# Reading a minibinder's interface with a SnoaL-like protein

A tryptophan in a loop is the most distinctive residue of the site examined here, on a SnoaL-like domain-containing protein. Around its broad indole ring lie other aromatic side chains, stretches of accessible backbone and charges of both signs. A 76-residue minibinder meets this surface with two helices.

Target sequence: MDDLTLPAAIAAFITATNAADSDQFVAQFTPDAVLDDWGTTYNGPTEIAKWNQTDNIGKQSHFELEDFTQDNAMTWTVQLNVTGNGFNGTSPFRMTIKDDLLVRVEILPD

Starting binder sequence: SIPLTAEQEKDLDRLFKQIEIKLGFLGEVLREMKDNRGRLSEAEVAKHLDQIDGILQRIRSTTENIIDVYAEAAAQ

All structures and changes in binding described here come from computation, not experiment. Each variant is compared with its parent, the best design so far.

In the starting model, the binder's helix 1 runs from the target's Lys50, past Tyr42 and Thr40, to the loop tryptophan, Trp38. Helix 2 also touches Trp38, then continues past the target's Phe87 toward Asp55 and Lys59.

## The Trp38 loop and the edges of the site

The first variant is K22E+R58Q+S61P. In the parent, binder Lys22 rests against target Trp38, while binder Arg58 forms a salt bridge with Asp37 and lies against Trp38 and Phe87. Binder Ser61, in helix 2, only grazes the target's Lys59 and Gly86.

Predicted binding is far weaker, and the binder can no longer be placed with confidence. Glutamine cannot form the salt bridge, glutamate reverses a charge near an acidic residue, and proline tends to disrupt a helix. Any of these could be responsible, and the combination cannot tell them apart.

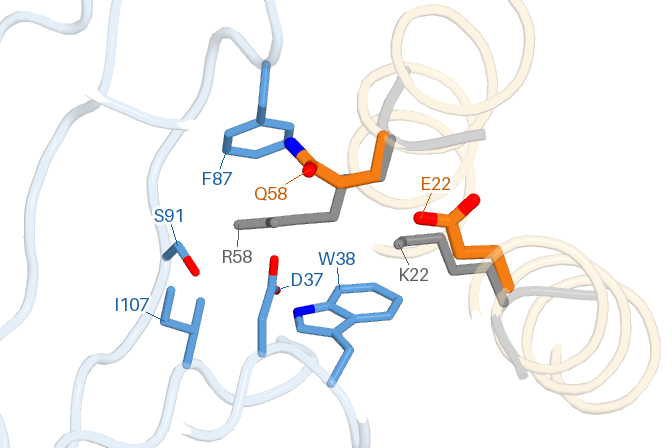
R58Q and K22E are laid onto the parent's pose near target Asp37, Trp38 and Phe87, with old side chains in gray, new ones in orange and target residues in blue. These views use one predicted model apiece and draw its polar contacts as dashes; the text goes by what most predictions agree on, which may be fewer bonds.

E64W puts a large aromatic ring on helix 2, where binder Glu64 makes only glancing contact with target Asn85. This variant is predicted to bind worse. No reliable pose emerges, so contacts cannot explain the loss, though a position at the rim may offer too little surface to bury a tryptophan.

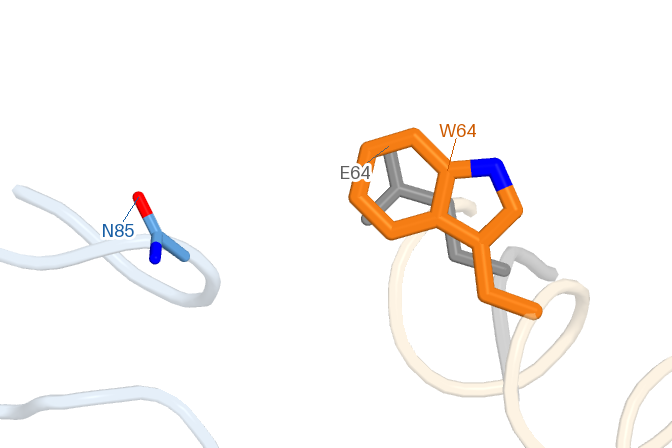
E64W is shown beside target Asn85.

On helix 1, binder Phe25 lies against the target's Trp38 and Pro109, and F25W enlarges its ring. The result is inferior by the score, and its binding geometry is uncertain. Perhaps the space that accepts a phenyl ring is the wrong shape for an indole, since aromatic residues are not freely interchangeable.

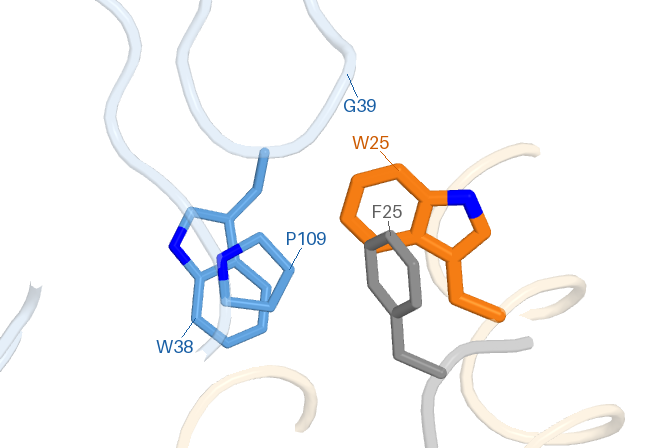
F25W appears with target Trp38, Gly39 and Pro109.

R14L removes a charge earlier in helix 1, where binder Arg14 leans on the strand residues Thr40 and Tyr42 of the target. Predicted binding is about the same, and the parent stays. Leucine touches both of those residues too, suggesting that arginine serves here mainly as a packing surface.

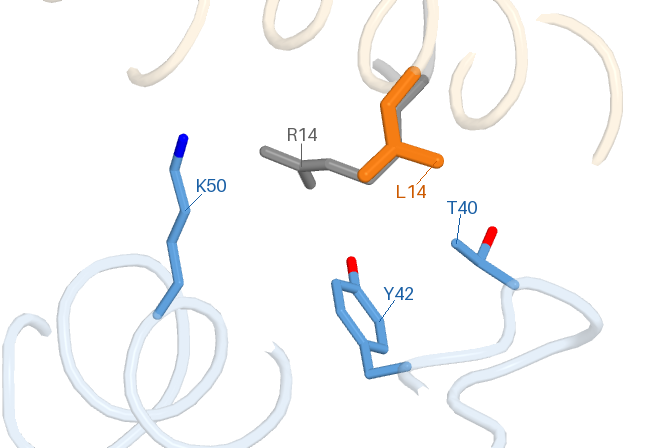
R14L is drawn with target Thr40, Tyr42 and Lys50.

K22Y exchanges the flexible binder lysine that rests on target Trp38 for an aromatic residue. The variant is predicted to bind far better and becomes the parent. Tyr22 keeps the contact with Trp38. Elsewhere, binder Gln18 gains a hydrogen bond to target Thr40, and binder Gln57 settles against target Asn88.

A flat, fairly rigid ring probably covers the indole more effectively than lysine does, and it has less freedom to lose on binding. The new contacts on both helices hint that the whole binder also sits a little differently.

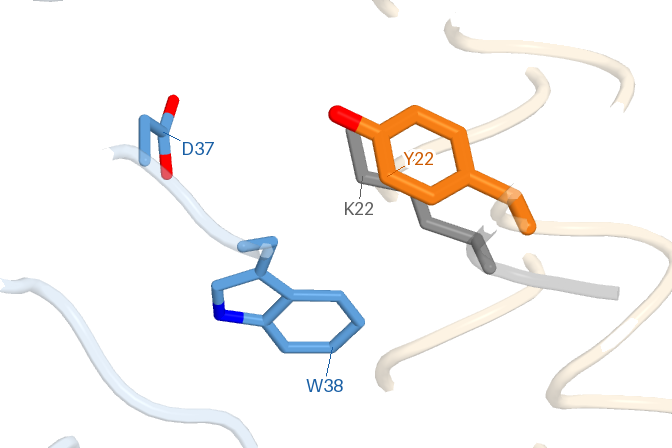
K22Y is shown next to target Asp37 and Trp38.

## Helix 2 along Phe87 and Trp38

S61Q lengthens the small binder serine that skims the target's Lys59 and Gly86. By the score, little changes, so the substitution is not kept. Gln61 does form hydrogen bonds to target Asp55 and to the backbone of Phe87. Their benefit may be offset by the cost of stripping water from polar groups and fixing a long side chain in place.

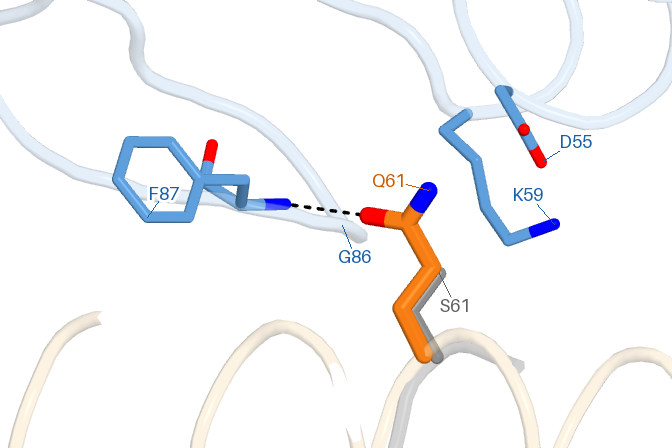
S61Q appears among target Asp55, Lys59, Gly86 and Phe87.

Binder Gln57 lies along the target's Phe87 and Asn88 and makes a hydrogen bond to the Asn88 backbone. With Q57Y, predicted binding is far weaker. There is no dependable model of the complex, but tyrosine plausibly cannot reproduce the amide's bond and is too bulky for this spot against the loop. An aromatic neighbor on the target does not guarantee room for another ring.

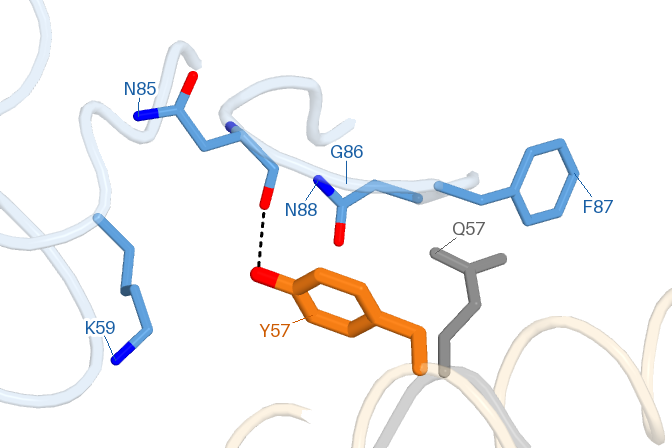
Q57Y is drawn with target Lys59 and the loop from Asn85 to Asn88.

R58K keeps the positive charge at the binder position that pairs with target Asp37 and contacts Trp38 and Phe87. Predicted binding is stronger, and Lys58 joins Tyr22 in the parent. Lysine makes the same salt bridge and touches the same rings, so the contacts do not explain the gain. Its slimmer tip may simply fit more easily than arginine's wide guanidinium group.

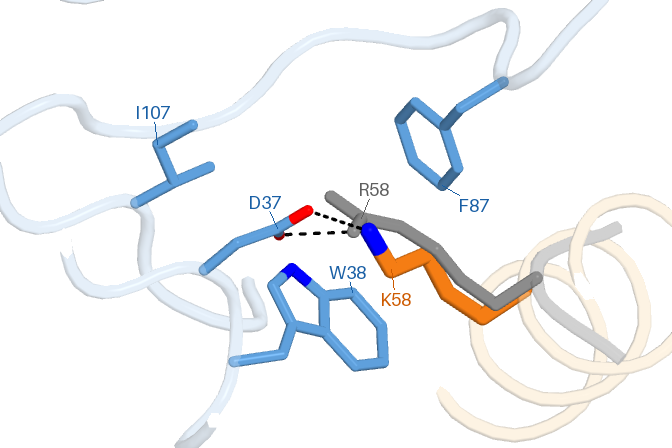
R58K is shown with target Asp37, Trp38 and Phe87.

I55L swaps binder Ile55, another neighbor of target Trp38, for its isomer. This variant is predicted to bind far worse. Leu55 still reaches Trp38, but binder Phe25 loses its contact with that ring. Moving the side chain's branch point seems to disturb how the two helices fit around the tryptophan. Even after a conservative substitution, the neighboring residues deserve a look.

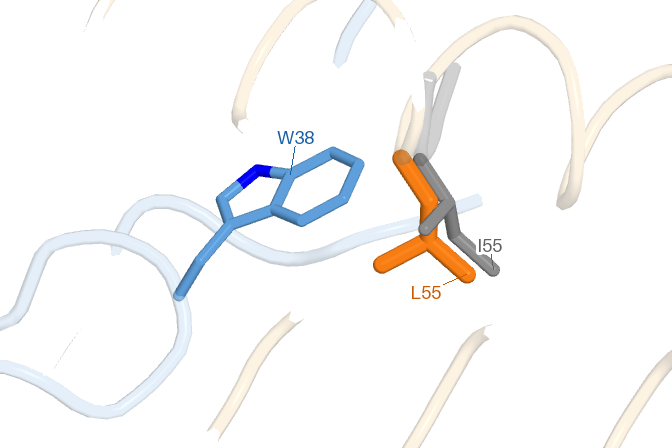
I55L appears against target Trp38.

## The Tyr42 strand and its surroundings

In helix 1, binder Gln18 touches target Thr40 and forms hydrogen bonds with both Thr40 and Tyr42. Q18M offers a nonpolar side chain of similar size, and it proves inferior by the score. Met18 stays in contact with Thr40 but makes neither bond, which suggests that this position needs a polar tip as well as bulk.

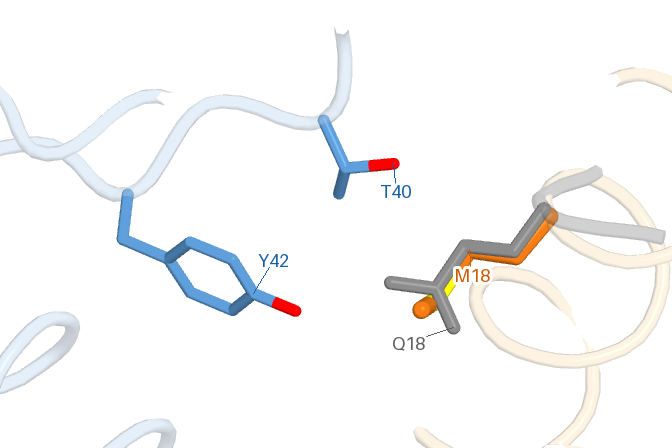
Q18M is drawn beside target Thr40 and Tyr42.

Q18K replaces the same glutamine, bonded to target Thr40 and Tyr42, with a positively charged residue. Predicted binding is essentially unchanged, and the parent is retained. Lys18 rests on Thr40, keeps the hydrogen bond to Tyr42 and adds a salt bridge with target Asp55. Binder Arg14 also pairs with target Glu47, and binder Asn65 bonds to the backbone of target Thr54.

Unlike methionine, lysine supplies a polar tip. Its new interactions may only just repay the lost Thr40 bond and the cost of partly burying a charge.

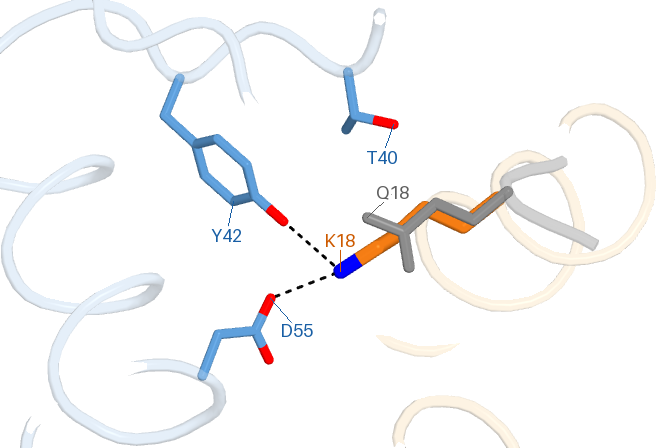
Q18K is shown with target Thr40, Tyr42 and Asp55.

Q18K+E28R+G54K combines that substitution with two more that add positive charge. In the parent, Gln18 bonds to the target strand, Glu28 in helix 1 has no lasting contact with the target, and Gly54 in helix 2 scarcely reaches Trp38 and Phe87. The combination is predicted to bind better, and all three substitutions pass into the parent.

Binder Lys54 now lies against target Trp38 and Phe87 and donates a hydrogen bond to the Thr90 backbone. Lys18 repeats its contacts with target Thr40, Tyr42 and Asp55, while Arg28 finds no steady partner. Elsewhere on the binder, Arg14 pairs with target Glu47, Phe25 presses on Pro109 and Ser61 meets Gly86, although Gln57 slips off Phe87.

Because Q18K alone is neutral, Lys54 is an appealing explanation: it fills space that glycine leaves empty. Still, no variant isolates it, and the added positive charge, including that from E28R, may also suit this acidic target.

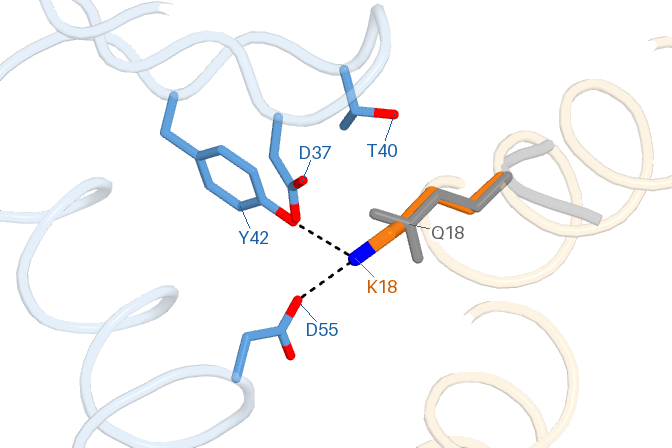
Q18K, one of the three substitutions, appears with target Asp37, Thr40, Tyr42 and Asp55.

R14L returns in a new setting, since binder Arg14 now has a salt bridge with target Glu47 as well as its contacts with Thr40 and Tyr42. The variant is about level with the parent by the score, and arginine stays. Leu14 preserves the strand contacts, but the salt bridge goes, as does the contact between binder Phe25 and target Pro109. Packing again appears to matter more than charge at position 14.

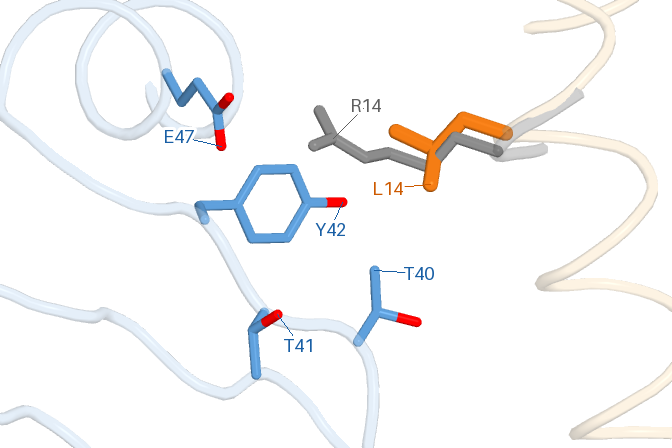
R14L is drawn with target Thr40, Thr41, Tyr42 and Glu47.

## The polar flank and the aromatic center

Near the start of helix 1, binder Glu7 forms a salt bridge with target Lys50. E7N shortens and neutralizes it. The variant is predicted to bind about as well as the parent and is not carried forward. Asn7 makes no persistent contact with the target. The bridge may be worth little in water, particularly as binder Asp11 also pairs with Lys50.

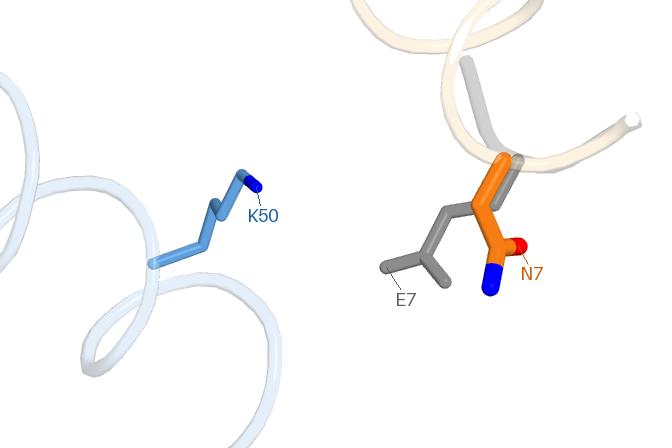
E7N is shown near target Lys50.

I21Y+I55L+S61A alters both helices. Binder Ile21 brushes the target's Trp38, Gly39 and Thr40, binder Ile55 sits against Trp38, and Ser61 rests on target Gly86. Predicted binding is much weaker. Tyr21 and Leu55 both contact Trp38, while Ala61 only grazes Lys59 and Gly86.

I55L is the leading suspect, given its large penalty in an earlier parent, though the effects of the other two remain unresolved. Bringing another ring to Trp38 is not enough to rescue this combination.

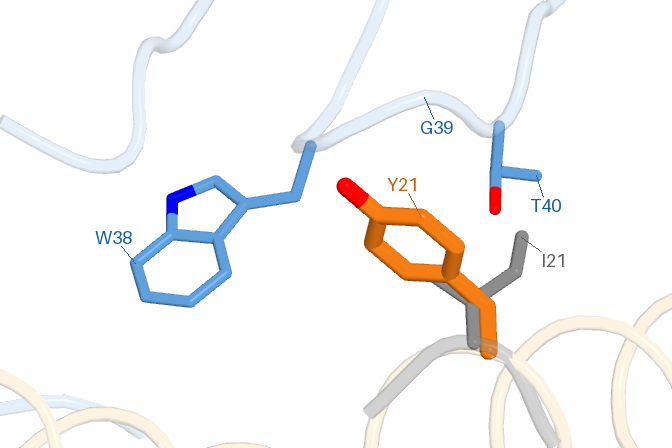
I21Y appears beside target Trp38, Gly39 and Thr40.

R14Y+E64D+N65W changes three polar binder residues. Arg14 contacts the target's Thr40, Tyr42 and Glu47, and Glu64 lightly touches Lys59 and Asn85. Asn65, in helix 2, forms hydrogen bonds with target Asp55, Lys59 and the backbone of Thr54. The variant is far inferior by the score.

Tyr14 now lies on target Tyr42 and Lys50, Asp64 has no stable partner, and Trp65 rests on Thr54 without any of asparagine's bonds. Binder Lys18 also loses its bond to Tyr42. The loss of this polar network is a plausible cause, but the blame cannot be assigned to one substitution.

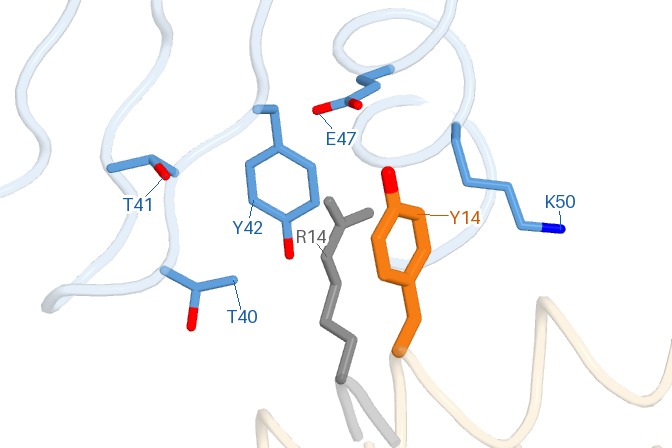
R14Y is drawn among target Thr40, Tyr42, Glu47 and Lys50.

N65Y changes only the binder asparagine that bonds to target Thr54, Asp55 and Lys59. It is predicted to bind worse. Tyr65 keeps the bond to the Thr54 backbone and lies against Thr54 and Lys59, but the bonds to Asp55 and Lys59 disappear, and binder Ser61 comes away from target Gly86. Together with the Trp65 variant, this suggests that a compact amide, able to both donate and accept hydrogen bonds, suits this charged patch better than a large ring.

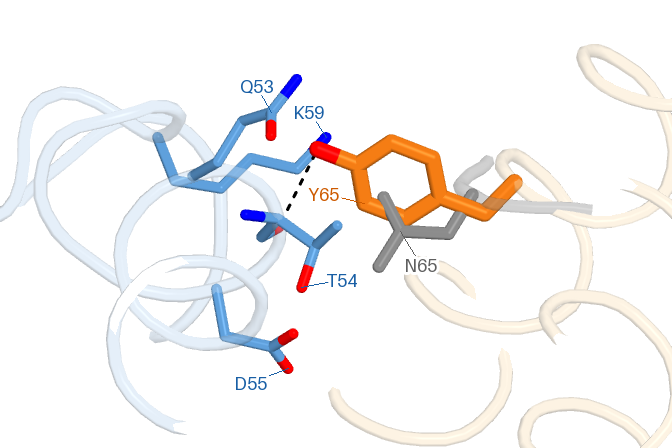
N65Y is shown with target Thr54, Asp55 and Lys59.

E7W+D11Y+K58Y turns three charged binder residues into aromatic ones. Glu7 and Asp11 both pair with target Lys50, while Lys58 pairs with target Asp37 and lies against Trp38 and Phe87. Predicted binding is far weaker, and no trustworthy pose is found. None of the new side chains can form a salt bridge, so lost charge pairing and added bulk are both reasonable suspects, in unknown proportions.

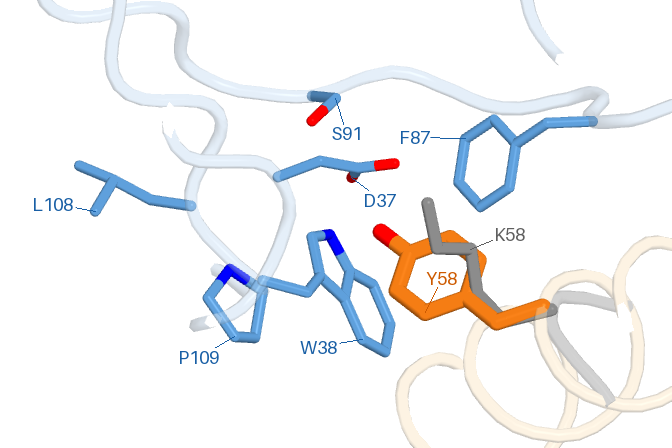
K58Y is laid onto the parent's pose near target Asp37, Trp38, Phe87 and Pro109.

## The interface as a whole

The best design carries Q18K+K22Y+E28R+G54K+R58K. It is predicted to bind far better than the starting design, and its interface is modelled with confidence.

Final binder sequence: SIPLTAEQEKDLDRLFKKIEIYLGFLGRVLREMKDNRGRLSEAEVAKHLDQIDKILQKIRSTTENIIDVYAEAAAQ

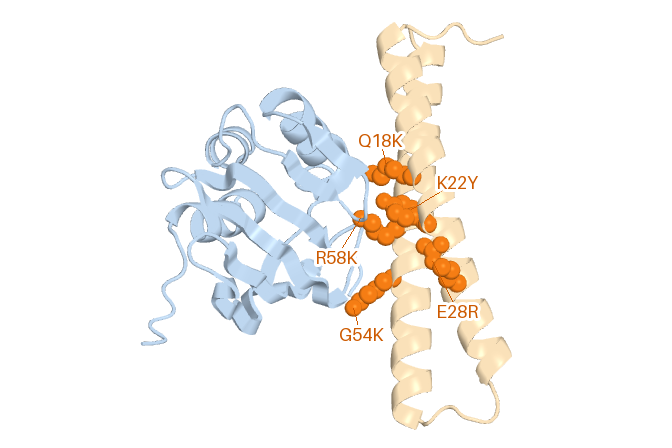
The final complex is shown with the target in pale blue, the binder in pale orange and the side chains that differ from the start as orange spheres.

Above all, the predictions favor a close fit around target Trp38, supplied by binder Tyr22, Phe25, Lys54, Ile55 and Lys58. Shape matters here: tyrosine is preferred to lysine at 22, phenylalanine to tryptophan at 25, and isoleucine to leucine at 55. At 58, lysine is favored over arginine for pairing with target Asp37 while lying across Trp38 and Phe87. Lysine also appears to suit 54, though the evidence comes only from a combination.

Around that center, the predictions favor polar binder side chains with specific target partners: glutamine or lysine at 18 for Tyr42, glutamine at 57 for the Asn88 backbone, and asparagine at 65 for Thr54, Asp55 and Lys59. Other binder positions are more forgiving, accepting asparagine at 7, leucine at 14 or glutamine at 61 with little predicted change.

The changes to avoid are large aromatic residues at binder positions 57, 64 and 65, a nonpolar tip at 18 and, on less direct evidence, proline within helix 2 or loss of the positive charge at 58. In these models, the target prefers well-fitted packing on its tryptophan, with hydrogen-bonding partners for the polar surface around it.